Our target was the chaperone NapD from Burkholderiales: MSEELHITSLVVHAVTSSVADVIETIAALPDAQVHGVDAARGKLVVTLEAATSGAILDQIELIRQARGVLTVAMVYQHTESLETLSTEINHVD

Our starting binder was an antibody Fv: VH: QVQLVQSGAEVKKPGASVKVSCKASGYTLTHSYIHWVRQAPGQGLEWMGRIVFQFGSTKYAPRLQDRVTMTRDTSTSTVYMELSSLRSEDTAVYYCARWNIYELSLDYWGQGTTVTVSS VL: DVVMTQSPLSLPVTLGQPASISCKSSQSLVGLLGFGYLNWFQQRPGQSPRRLIYEVSKRASGVPDRFSGSGSGTDFTLKISRVEAEDVGVYYCMQRVNFPLTFGQGTRLEIK

Structure prediction before any mutation:
Amino acid sequence: MSEELHITSLVVHAVTSSVADVIETIAALPDAQVHGVDAARGKLVVTLEAATSGAILDQIELIRQARGVLTVAMVYQHTESLETLSTEINHVD
Amino acid sequence: QVQLVQSGAEVKKPGASVKVSCKASGYTLTHSYIHWVRQAPGQGLEWMGRIVFQFGSTKYAPRLQDRVTMTRDTSTSTVYMELSSLRSEDTAVYYCARWNIYELSLDYWGQGTTVTVSS
Amino acid sequence: DVVMTQSPLSLPVTLGQPASISCKSSQSLVGLLGFGYLNWFQQRPGQSPRRLIYEVSKRASGVPDRFSGSGSGTDFTLKISRVEAEDVGVYYCMQRVNFPLTFGQGTRLEIK
């Protein structure tokens, strides 16, 4: 069984006064990146990568529970074989 | 105004370690990530890693992850980068740079610290 | 790692003339909601790097409006509309789509 990479993009909506704290909480997660910030609207684009869908869901729940997070919406989900990553992987953000 | 001031130049022998400091000044502690980027003589820029100042969380470049350690001291607003098992190819100028968490980019850079590794 | 390739690597330019620097990435640097994951830096001789452009086209504070960034997908360009003597230095693009963050090789701009 080949290793897999699960890639999920989220839109996180946070209380505007909490945006900096939410960004830092997400940055502390091992498999998460903040890819976009609209501080005025309290919206963040977050990308998660993990070996399993369960790990992705655990990270989503950690983000949902963070102080100042109002909603978390999964807007893209993809699973890729690690062998496929060596050829071309321009598809997910 | 945010200012990043780095420790002075260092000369080291192969196999030694070096620890470079980067101190924020001019303001109270804010939401900051500090990145480290090095530049070998006549070469381009190489990202080494970053530390989230508030939590101490780190990400390191895979090429360096078994030799680099980044730490911080919240009481002095200072970040440290330590590189162990030094080699001649680690001779470089080492920069700290602040990550602007809203603009998602490196907006202020330290003056650089020259580390020379010679046998 | 995402590979960033700049061209040209050396760019002699006459004062007052335009300059254009290309940066190509091994994967797309444009993401969800249209965010762009490319930055440009300038390093004058003997100095630390300085941010010029973030998010593909946004000029950093204090950067003259003769500098502009553009591009999408994998192809990006930094333009200087009229080169001045103070623009001598090395220019780097950098991606932030994945760790490790990676830079282009640098483009050395010189006045001929």
């Amino acid at each position: 069984m080949s290793e897999e990479l699960h890639i999920t993009s989220l839109v996180v909506h946070a209380v505007t006064s909490s945006v900096a704290d939410v960004i830092e909480t997400i940055a502390a997660l091992p498999d998460a990146q903040v890819h976009g910030v609209d501080a005025a609207r309290g919206k963040l684009v977050v990308t998660l990568e993990a070996a399993t869908s369960g790990a992705i869901l655990d990270q989503i729940e950690l983000i949902r529970q963070a102080r100042g997070v109002l909603t978390v919406a999964m807007v893209y989900q993809h699973t890729e074989s690690l062998e496929t990553l060596s050829t071309e992987i321009n598809h997910v953000d | 105004q945010v200012q990043l001031v780095q420790s002075g130049a260092e000369v080291k022998k192969p196999g030694a370690s070096v620890k470079v400091s980067c101190k924020a000044s001019g303001y109270t502690l804010t939401h900051s990530y500090i990145h480290w980027v090095r530049q070998a003589p006549g070469q381009g820029l190489e990202w080494m890693g970053r530390i989230v100042f508030q939590f101490g969380s780190t990400k390191y470049a895979p090429r360096l992850q078994d030799r680099v350690t980044m730490t911080r001291d919240t009481s002095t607003s200072t970040v440290y980068m330590e590189l162990s098992s030094l080699r001649s190819e680690d001779t470089a100028v080492y920069y700290c740079a602040r990550w602007n968490i809203y603009e998602l980019s490196l907006d202020y850079w330290g003056q650089g610290t020259t580390v020379t590794v010679s046998s | 790692d995402v590979v960033m390739t700049q061209s040209p690597l050396s760019l002699p330019v006459t004062l007052g003339q335009p300059a254009s620097i290309s940066c190509k990435s091994s994967q797309s640097l444009v993401g969800l909601l249209g965010f762009g994951y490319l930055n440009w830096f300038q390093q004058r001789p003997g100095q630390s790097p300085r941010r010029l452009i973030y998010e593909v086209s946004k000029r950093a504070s204090g950067v003259p409006d003769r500098f502009s960034g553009s591009g999408s997908g994998t192809d990006f360009t930094l333009k200087i509309s009229r080169v001045e003597a103070e623009d001598v230095g090395v220019y780097y693009c950098m991606q932030r789509v994945n760790f490790p963050l990676t830079f282009g090789q640098g483009t050395r701009l010189e006045i001929k």

The site ran from a target helix carrying A20, I23, E24, A27 and A28, through a loop at P30, to a strand spanning A32 to V37, with V45 nearby. The heavy chain covered the helix, and both chains met at the strand. I'll prefix antibody residues with H: or L:, numbered sequentially along each chain, and leave target residues bare. Every structure and binding effect here was a computed estimate, presumably reasonable but never measured.

## Mutant 1: L:97

Each mutant was compared with its parent, the best design so far. We began with V to L at position L:97, whose backbone hydrogen-bonded to Q33 and H35. The model said this strengthened the interface, so it became the parent. Leucine made the same backbone bonds, leaving the gain unexplained.

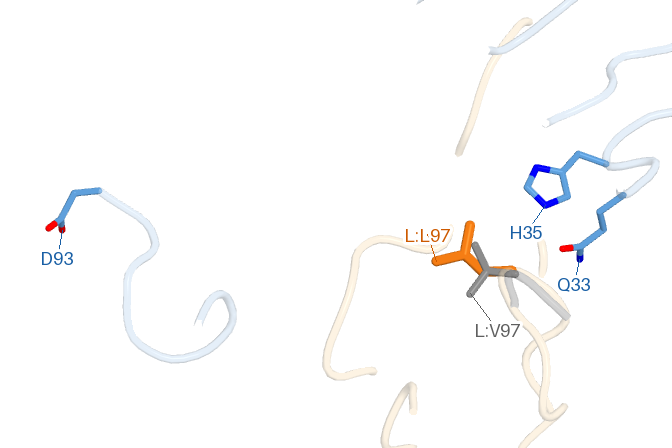
V (gray) to L (orange) at position L:97, with target Q33, H35 and D93 in blue. Only one of the repeated predictions is pictured each time, with dashes for its possible hydrogen bonds; the text goes by what most predictions agree on, which may be fewer bonds.

## Mutant 2: H:50 and H:101

Next came R to V at position H:50 and I to Y at position H:101. Arginine had bonded to the A27 backbone, and isoleucine had rested against A20 and I23. Predicted binding came out far weaker, with no reliable pose. A lost bond or a crowding ring could have been responsible.

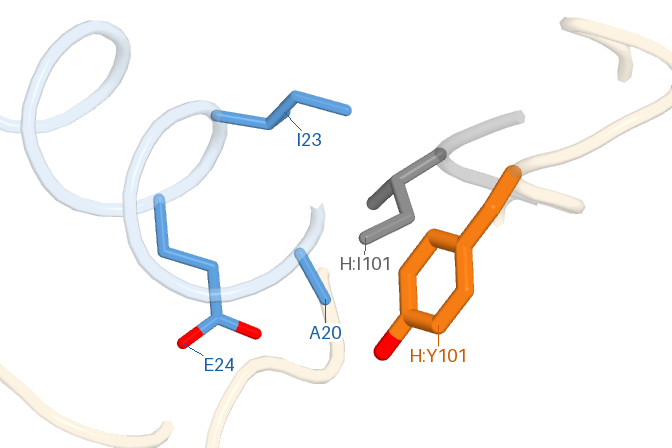
I to Y at position H:101, laid onto the parent's pose beside A20, I23 and E24.

## Mutant 3: H:101

I to A at position H:101 changed that same contact with A20 and I23 alone. With alanine in place, modeled engagement was far worse, and no dependable pose emerged. This hydrophobic patch probably needed more than a methyl group to cover it.

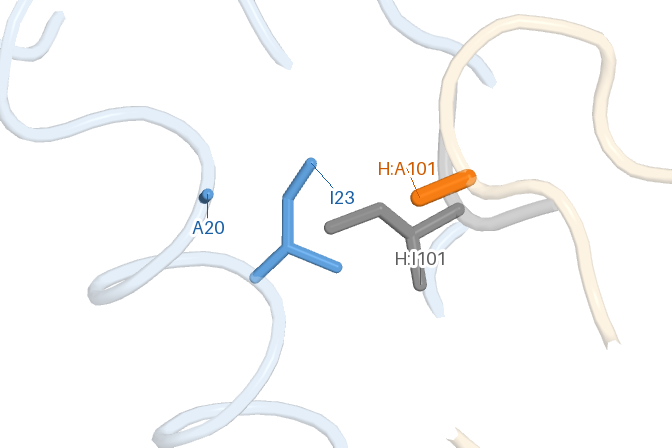
I to A at position H:101, laid onto the parent's pose beside A20 and I23.

## Mutant 4: H:33 and H:104

Y to L at position H:33 accompanied L to Y at position H:104. The original tyrosine had bonded to the I23 backbone and touched A27; the leucine had covered H35, G36 and V37. When modeled, the complex was greatly destabilized and its arrangement uncertain. Tyrosine may have been too bulky against the strand, though neither mutation was tested alone.

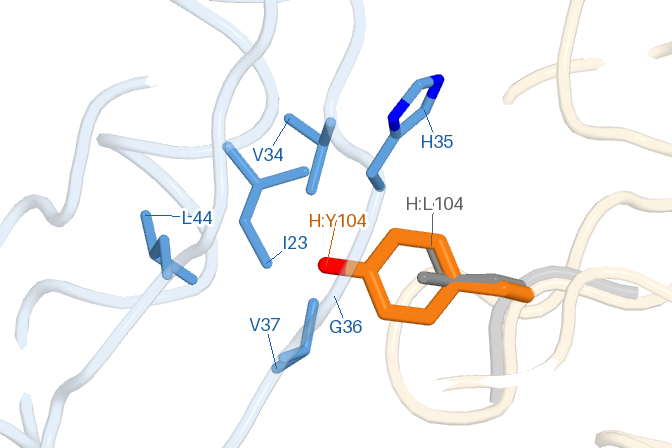
L to Y at position H:104, laid onto the parent's pose near I23, V34 to V37, and L44.

## Mutant 5: L:32

L to H at position L:32 replaced a side chain touching S9, V45 and V75. The model reported a much weaker interface. The pose shifted, histidine only grazed Y76, and L:F35 lost V37. A polar ring presumably suited those valines poorly.

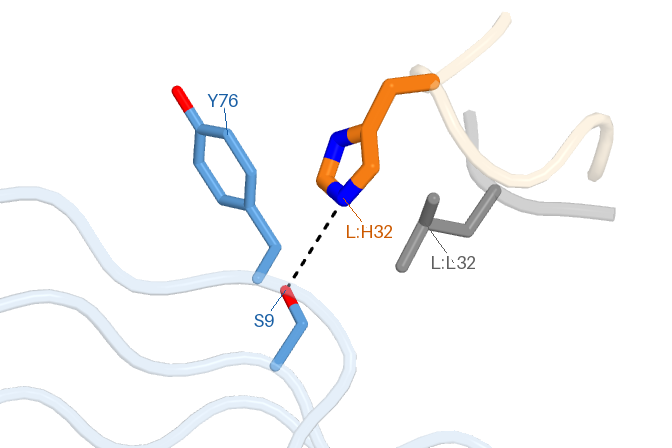
L to H at position L:32 near S9 and Y76, with the parent laid onto the new pose.

## Mutant 6: H:101 and L:37

I to L at position H:101, against A20 and I23, came with Y to F at position L:37, against H35. Predicted binding was about equal, and the parent stayed. Both replacements kept their contacts, and H:Y102 gained V19. Similar hydrophobic bulk apparently sufficed, even without the tyrosine hydroxyl.

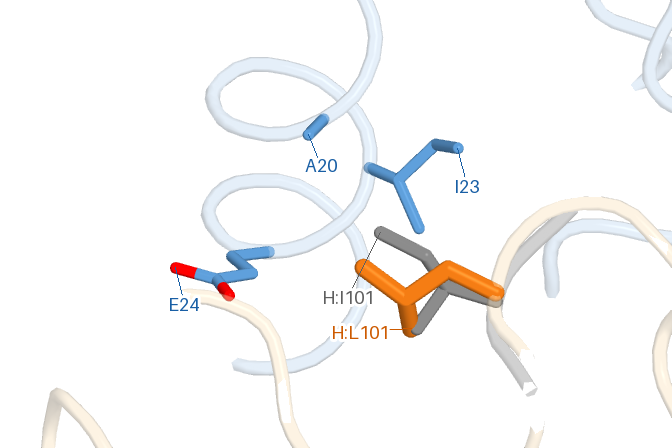
I to L at position H:101, with A20, I23 and E24.

## Mutant 7: H:59

K to A at position H:59 removed an amine bonded to the P30 backbone. With alanine in place, computed engagement was about as good, and the parent stayed. Alanine made no lasting contact, and the pose moved. H:F55 gained L29 and P30, perhaps offsetting the loss of bonds from H:K59, H:H31 and H:Y33.

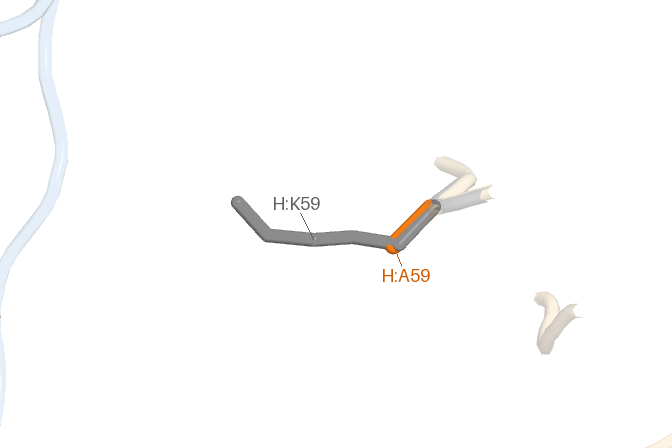
K to A at position H:59, with the parent laid onto the new pose and no target residue close enough to draw.

## Mutant 8: H:54 and H:57

Then came Q to N at position H:54, which had brushed E24, and S to A at position H:57, which had rested on A28. The modeled complex was stabilized, and both mutations were carried forward. Asparagine packed against E24 and hydrogen-bonded to it, while alanine kept A28. The shorter amide may have fitted better, or alanine may have suited its nonpolar neighbor; the credit could not be separated.

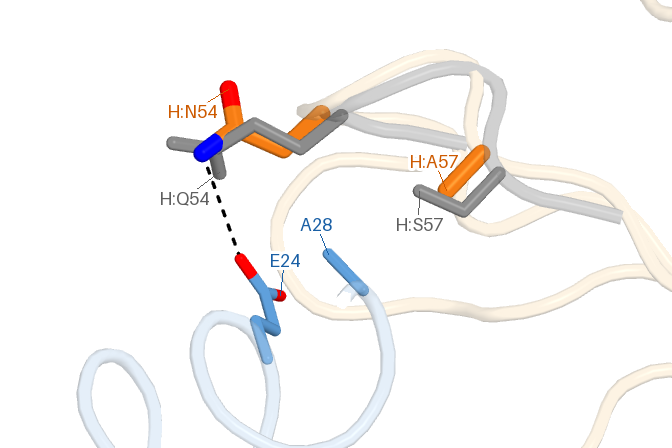
Q to N at position H:54 and S to A at position H:57, with E24 and A28.

## Mutant 9: H:31

H to A at position H:31 replaced a residue touching A20 and bonding to E24. The model judged the interface about as strong, so the parent stayed. Alanine met A27 in a shifted pose, and H:R50 and H:N54 lost their bonds. New packing by H:Y33 and H:F55 may have compensated.

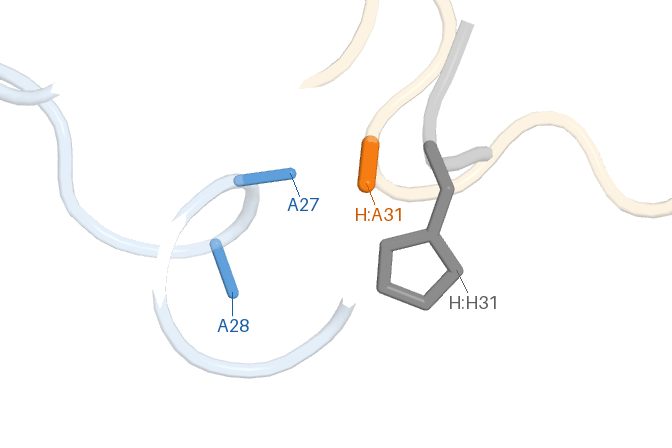
H to A at position H:31 near A27 and A28, with the parent laid onto the new pose.

## Mutant 10: H:50 and L:35

R to Y at position H:50, the partner of the A27 backbone, joined F to S at position L:35, which had covered G36, V37 and V45. Predicted binding came out weaker. Tyrosine preserved the backbone bond, but serine found no steady partner, making the missing phenyl ring the likelier cause.

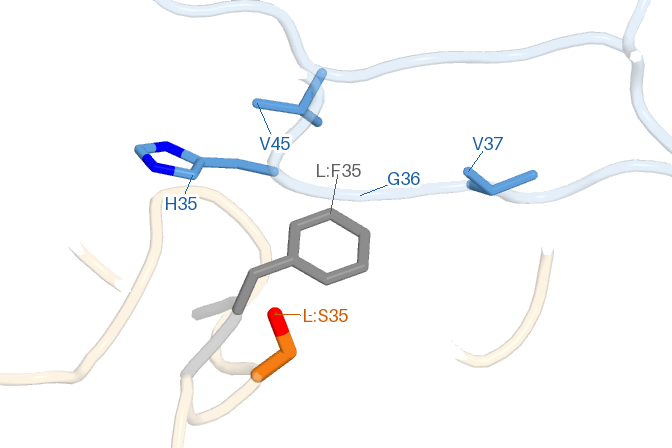
F to S at position L:35, with H35, G36, V37 and V45.

## Mutant 11: H:102

Y to L at position H:102 replaced a ring lying against A39. With leucine in place, the target was predicted to be engaged less well. Leucine only skimmed V19, I23, V37 and A39, suggesting that it lacked the ring's reach.

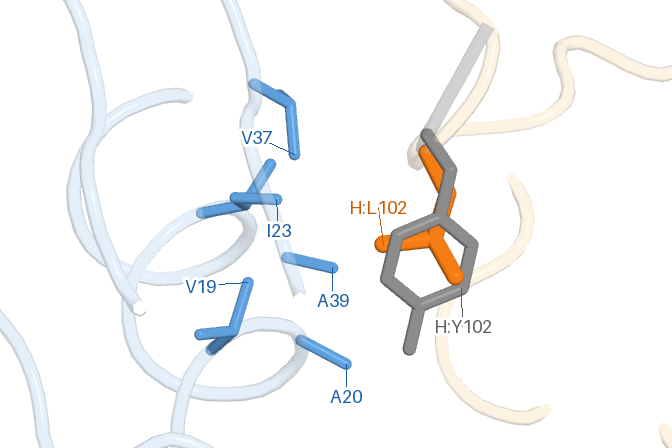
Y to L at position H:102, with V19, A20, I23, V37 and A39.

## Mutant 12: L:96

R to L at position L:96 replaced an arginine bonded to the H35 backbone. When modeled, the complex was severely destabilized, with no trustworthy placement. Leucine's side chain could not donate that hydrogen bond, which probably mattered.

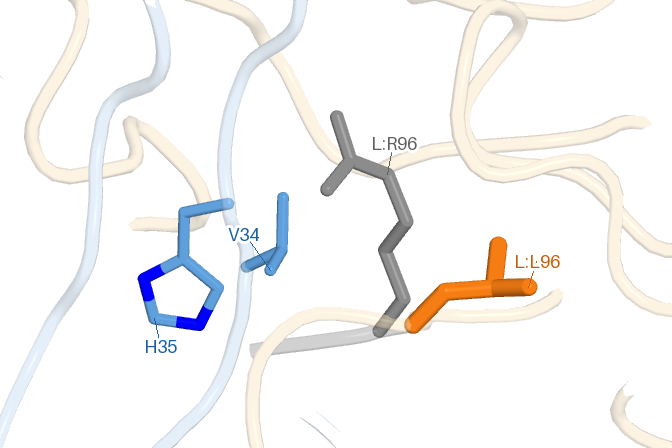
R to L at position L:96, laid onto the parent's pose beside V34 and H35.

## Mutant 13: H:55 and L:96

F to K at position H:55, over E24 and A28, was paired with R to N at position L:96, at the H35 backbone. The model indicated a far weaker interface and settled on no clear pose. Asparagine may have been too short to replace arginine, and losing the ring may also have hurt.

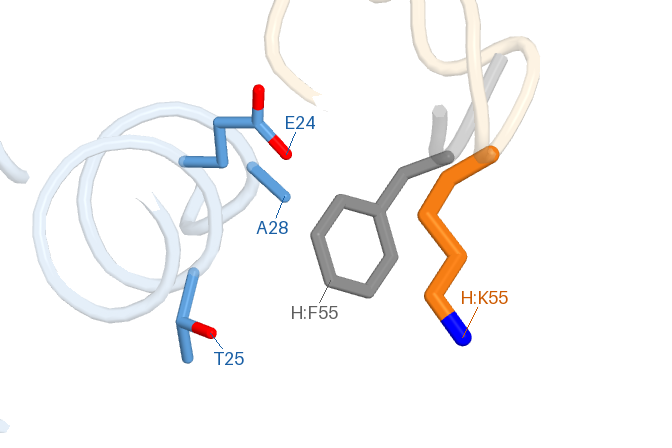
F to K at position H:55, laid onto the parent's pose beside E24, T25 and A28.

## Mutant 14: H:104 and L:99

L to T at position H:104, over H35 to V37, came with F to V at position L:99, against Q33. Computed binding came out far weaker. The pose shifted, threonine barely reached the strand, valine held no contact, and H:K59 lost its P30 bond. Either smaller side chain could have left the strand underpacked.

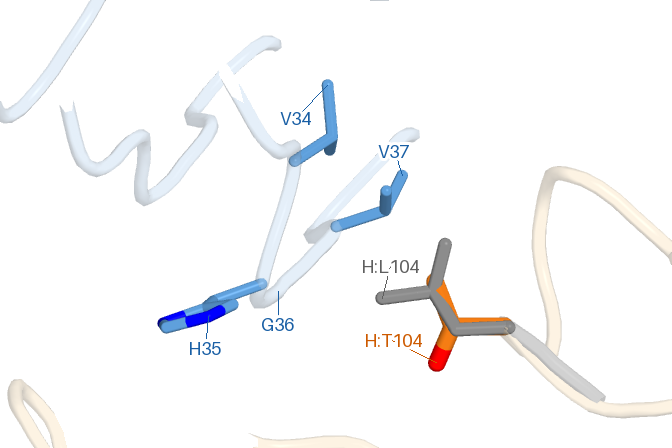
L to T at position H:104, with V34, H35, G36 and V37.

## Mutant 15: L:98

N to H at position L:98 changed a residue that had only brushed Q33 and E49. With histidine in place, predicted engagement was far worse. Histidine made no stable contact, L:L32 lost V45, L:F35 lost V37, and H:K59 switched from P30 to A32. The local contacts did not explain so large a drop.

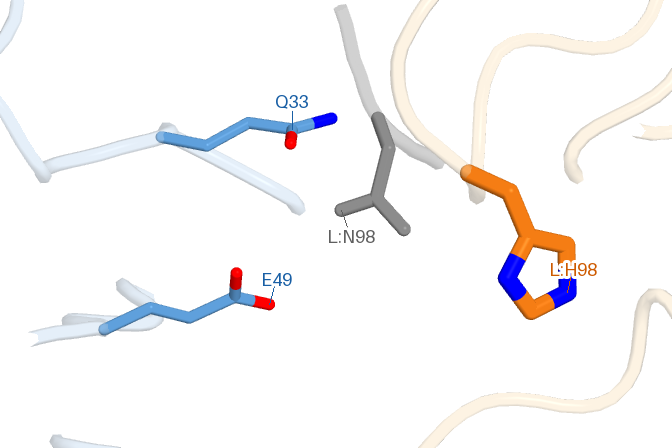
N to H at position L:98, with Q33 and E49.

## Mutant 16: H:31 and L:98

H to Y at position H:31, against A20 and E24, accompanied N to Q at position L:98, near Q33 and E49. The modeled complex was about as stable, and the parent stayed. Tyrosine kept the packing and bonded to D21 instead of E24. Glutamine grazed Q33, while L:L97 lost its bond there. Keeping an amide at L:98 may have limited the disturbance.

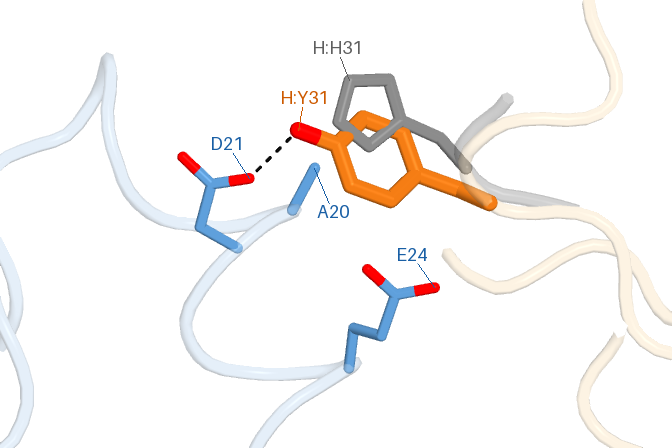
H to Y at position H:31, with A20, D21 and E24.

## Mutant 17: H:33

Y to I at position H:33 replaced the tyrosine that bonded to the I23 backbone and touched A27. The model said the interface was strengthened, and the mutation was kept. Isoleucine hardly touched A27, but H:H31 gained a bond to D21 and H:V52 met E24, while L:L32 and L:F35 lost some packing. The smaller residue may have let its neighbors settle against the helix.

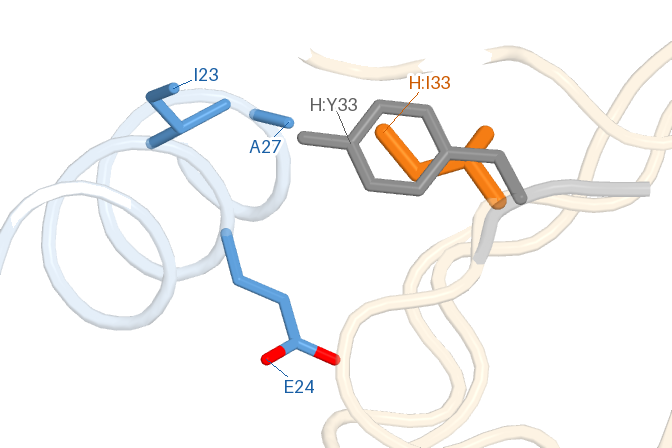
Y to I at position H:33, with I23, E24 and A27.

## The design and the target's preferences

That mutant was the best of the series: VH: QVQLVQSGAEVKKPGASVKVSCKASGYTLTHSIIHWVRQAPGQGLEWMGRIVFNFGATKYAPRLQDRVTMTRDTSTSTVYMELSSLRSEDTAVYYCARWNIYELSLDYWGQGTTVTVSS VL: DVVMTQSPLSLPVTLGQPASISCKSSQSLVGLLGFGYLNWFQQRPGQSPRRLIYEVSKRASGVPDRFSGSGSGTDFTLKISRVEAEDVGVYYCMQRLNFPLTFGQGTRLEIK

It carried L:L97, H:N54, H:A57 and H:I33, and was predicted to bind far better than the start, with a confidently modeled interface.

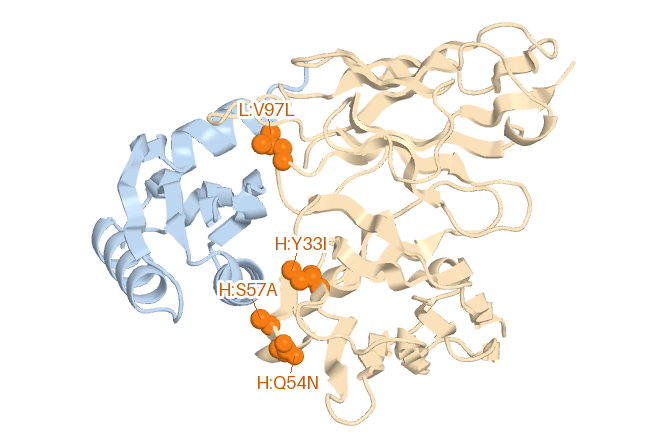
The whole final complex, with the target pale blue, the binder pale orange and side chains differing from the start as orange spheres.

So what did NapD want? Along the helix, the predictions favored a sizable aliphatic residue at H:101 against A20 and I23, tyrosine over leucine at H:102, and isoleucine over tyrosine at H:33. They also favored H:N54, bonding to E24, together with H:A57 against A28. Both H:31 and H:59 tolerated alanine, although the pose moved.

Along the strands, the predictions favored arginine at L:96 for the H35 backbone and leucine at L:32 and L:97. Paired mutations suggested, less firmly, keeping H:L104 and the rings of H:F55, L:F35 and L:F99. The clearest things to avoid, by these predictions, were alanine at H:101, leucine at L:96, and histidine at L:32 or L:98.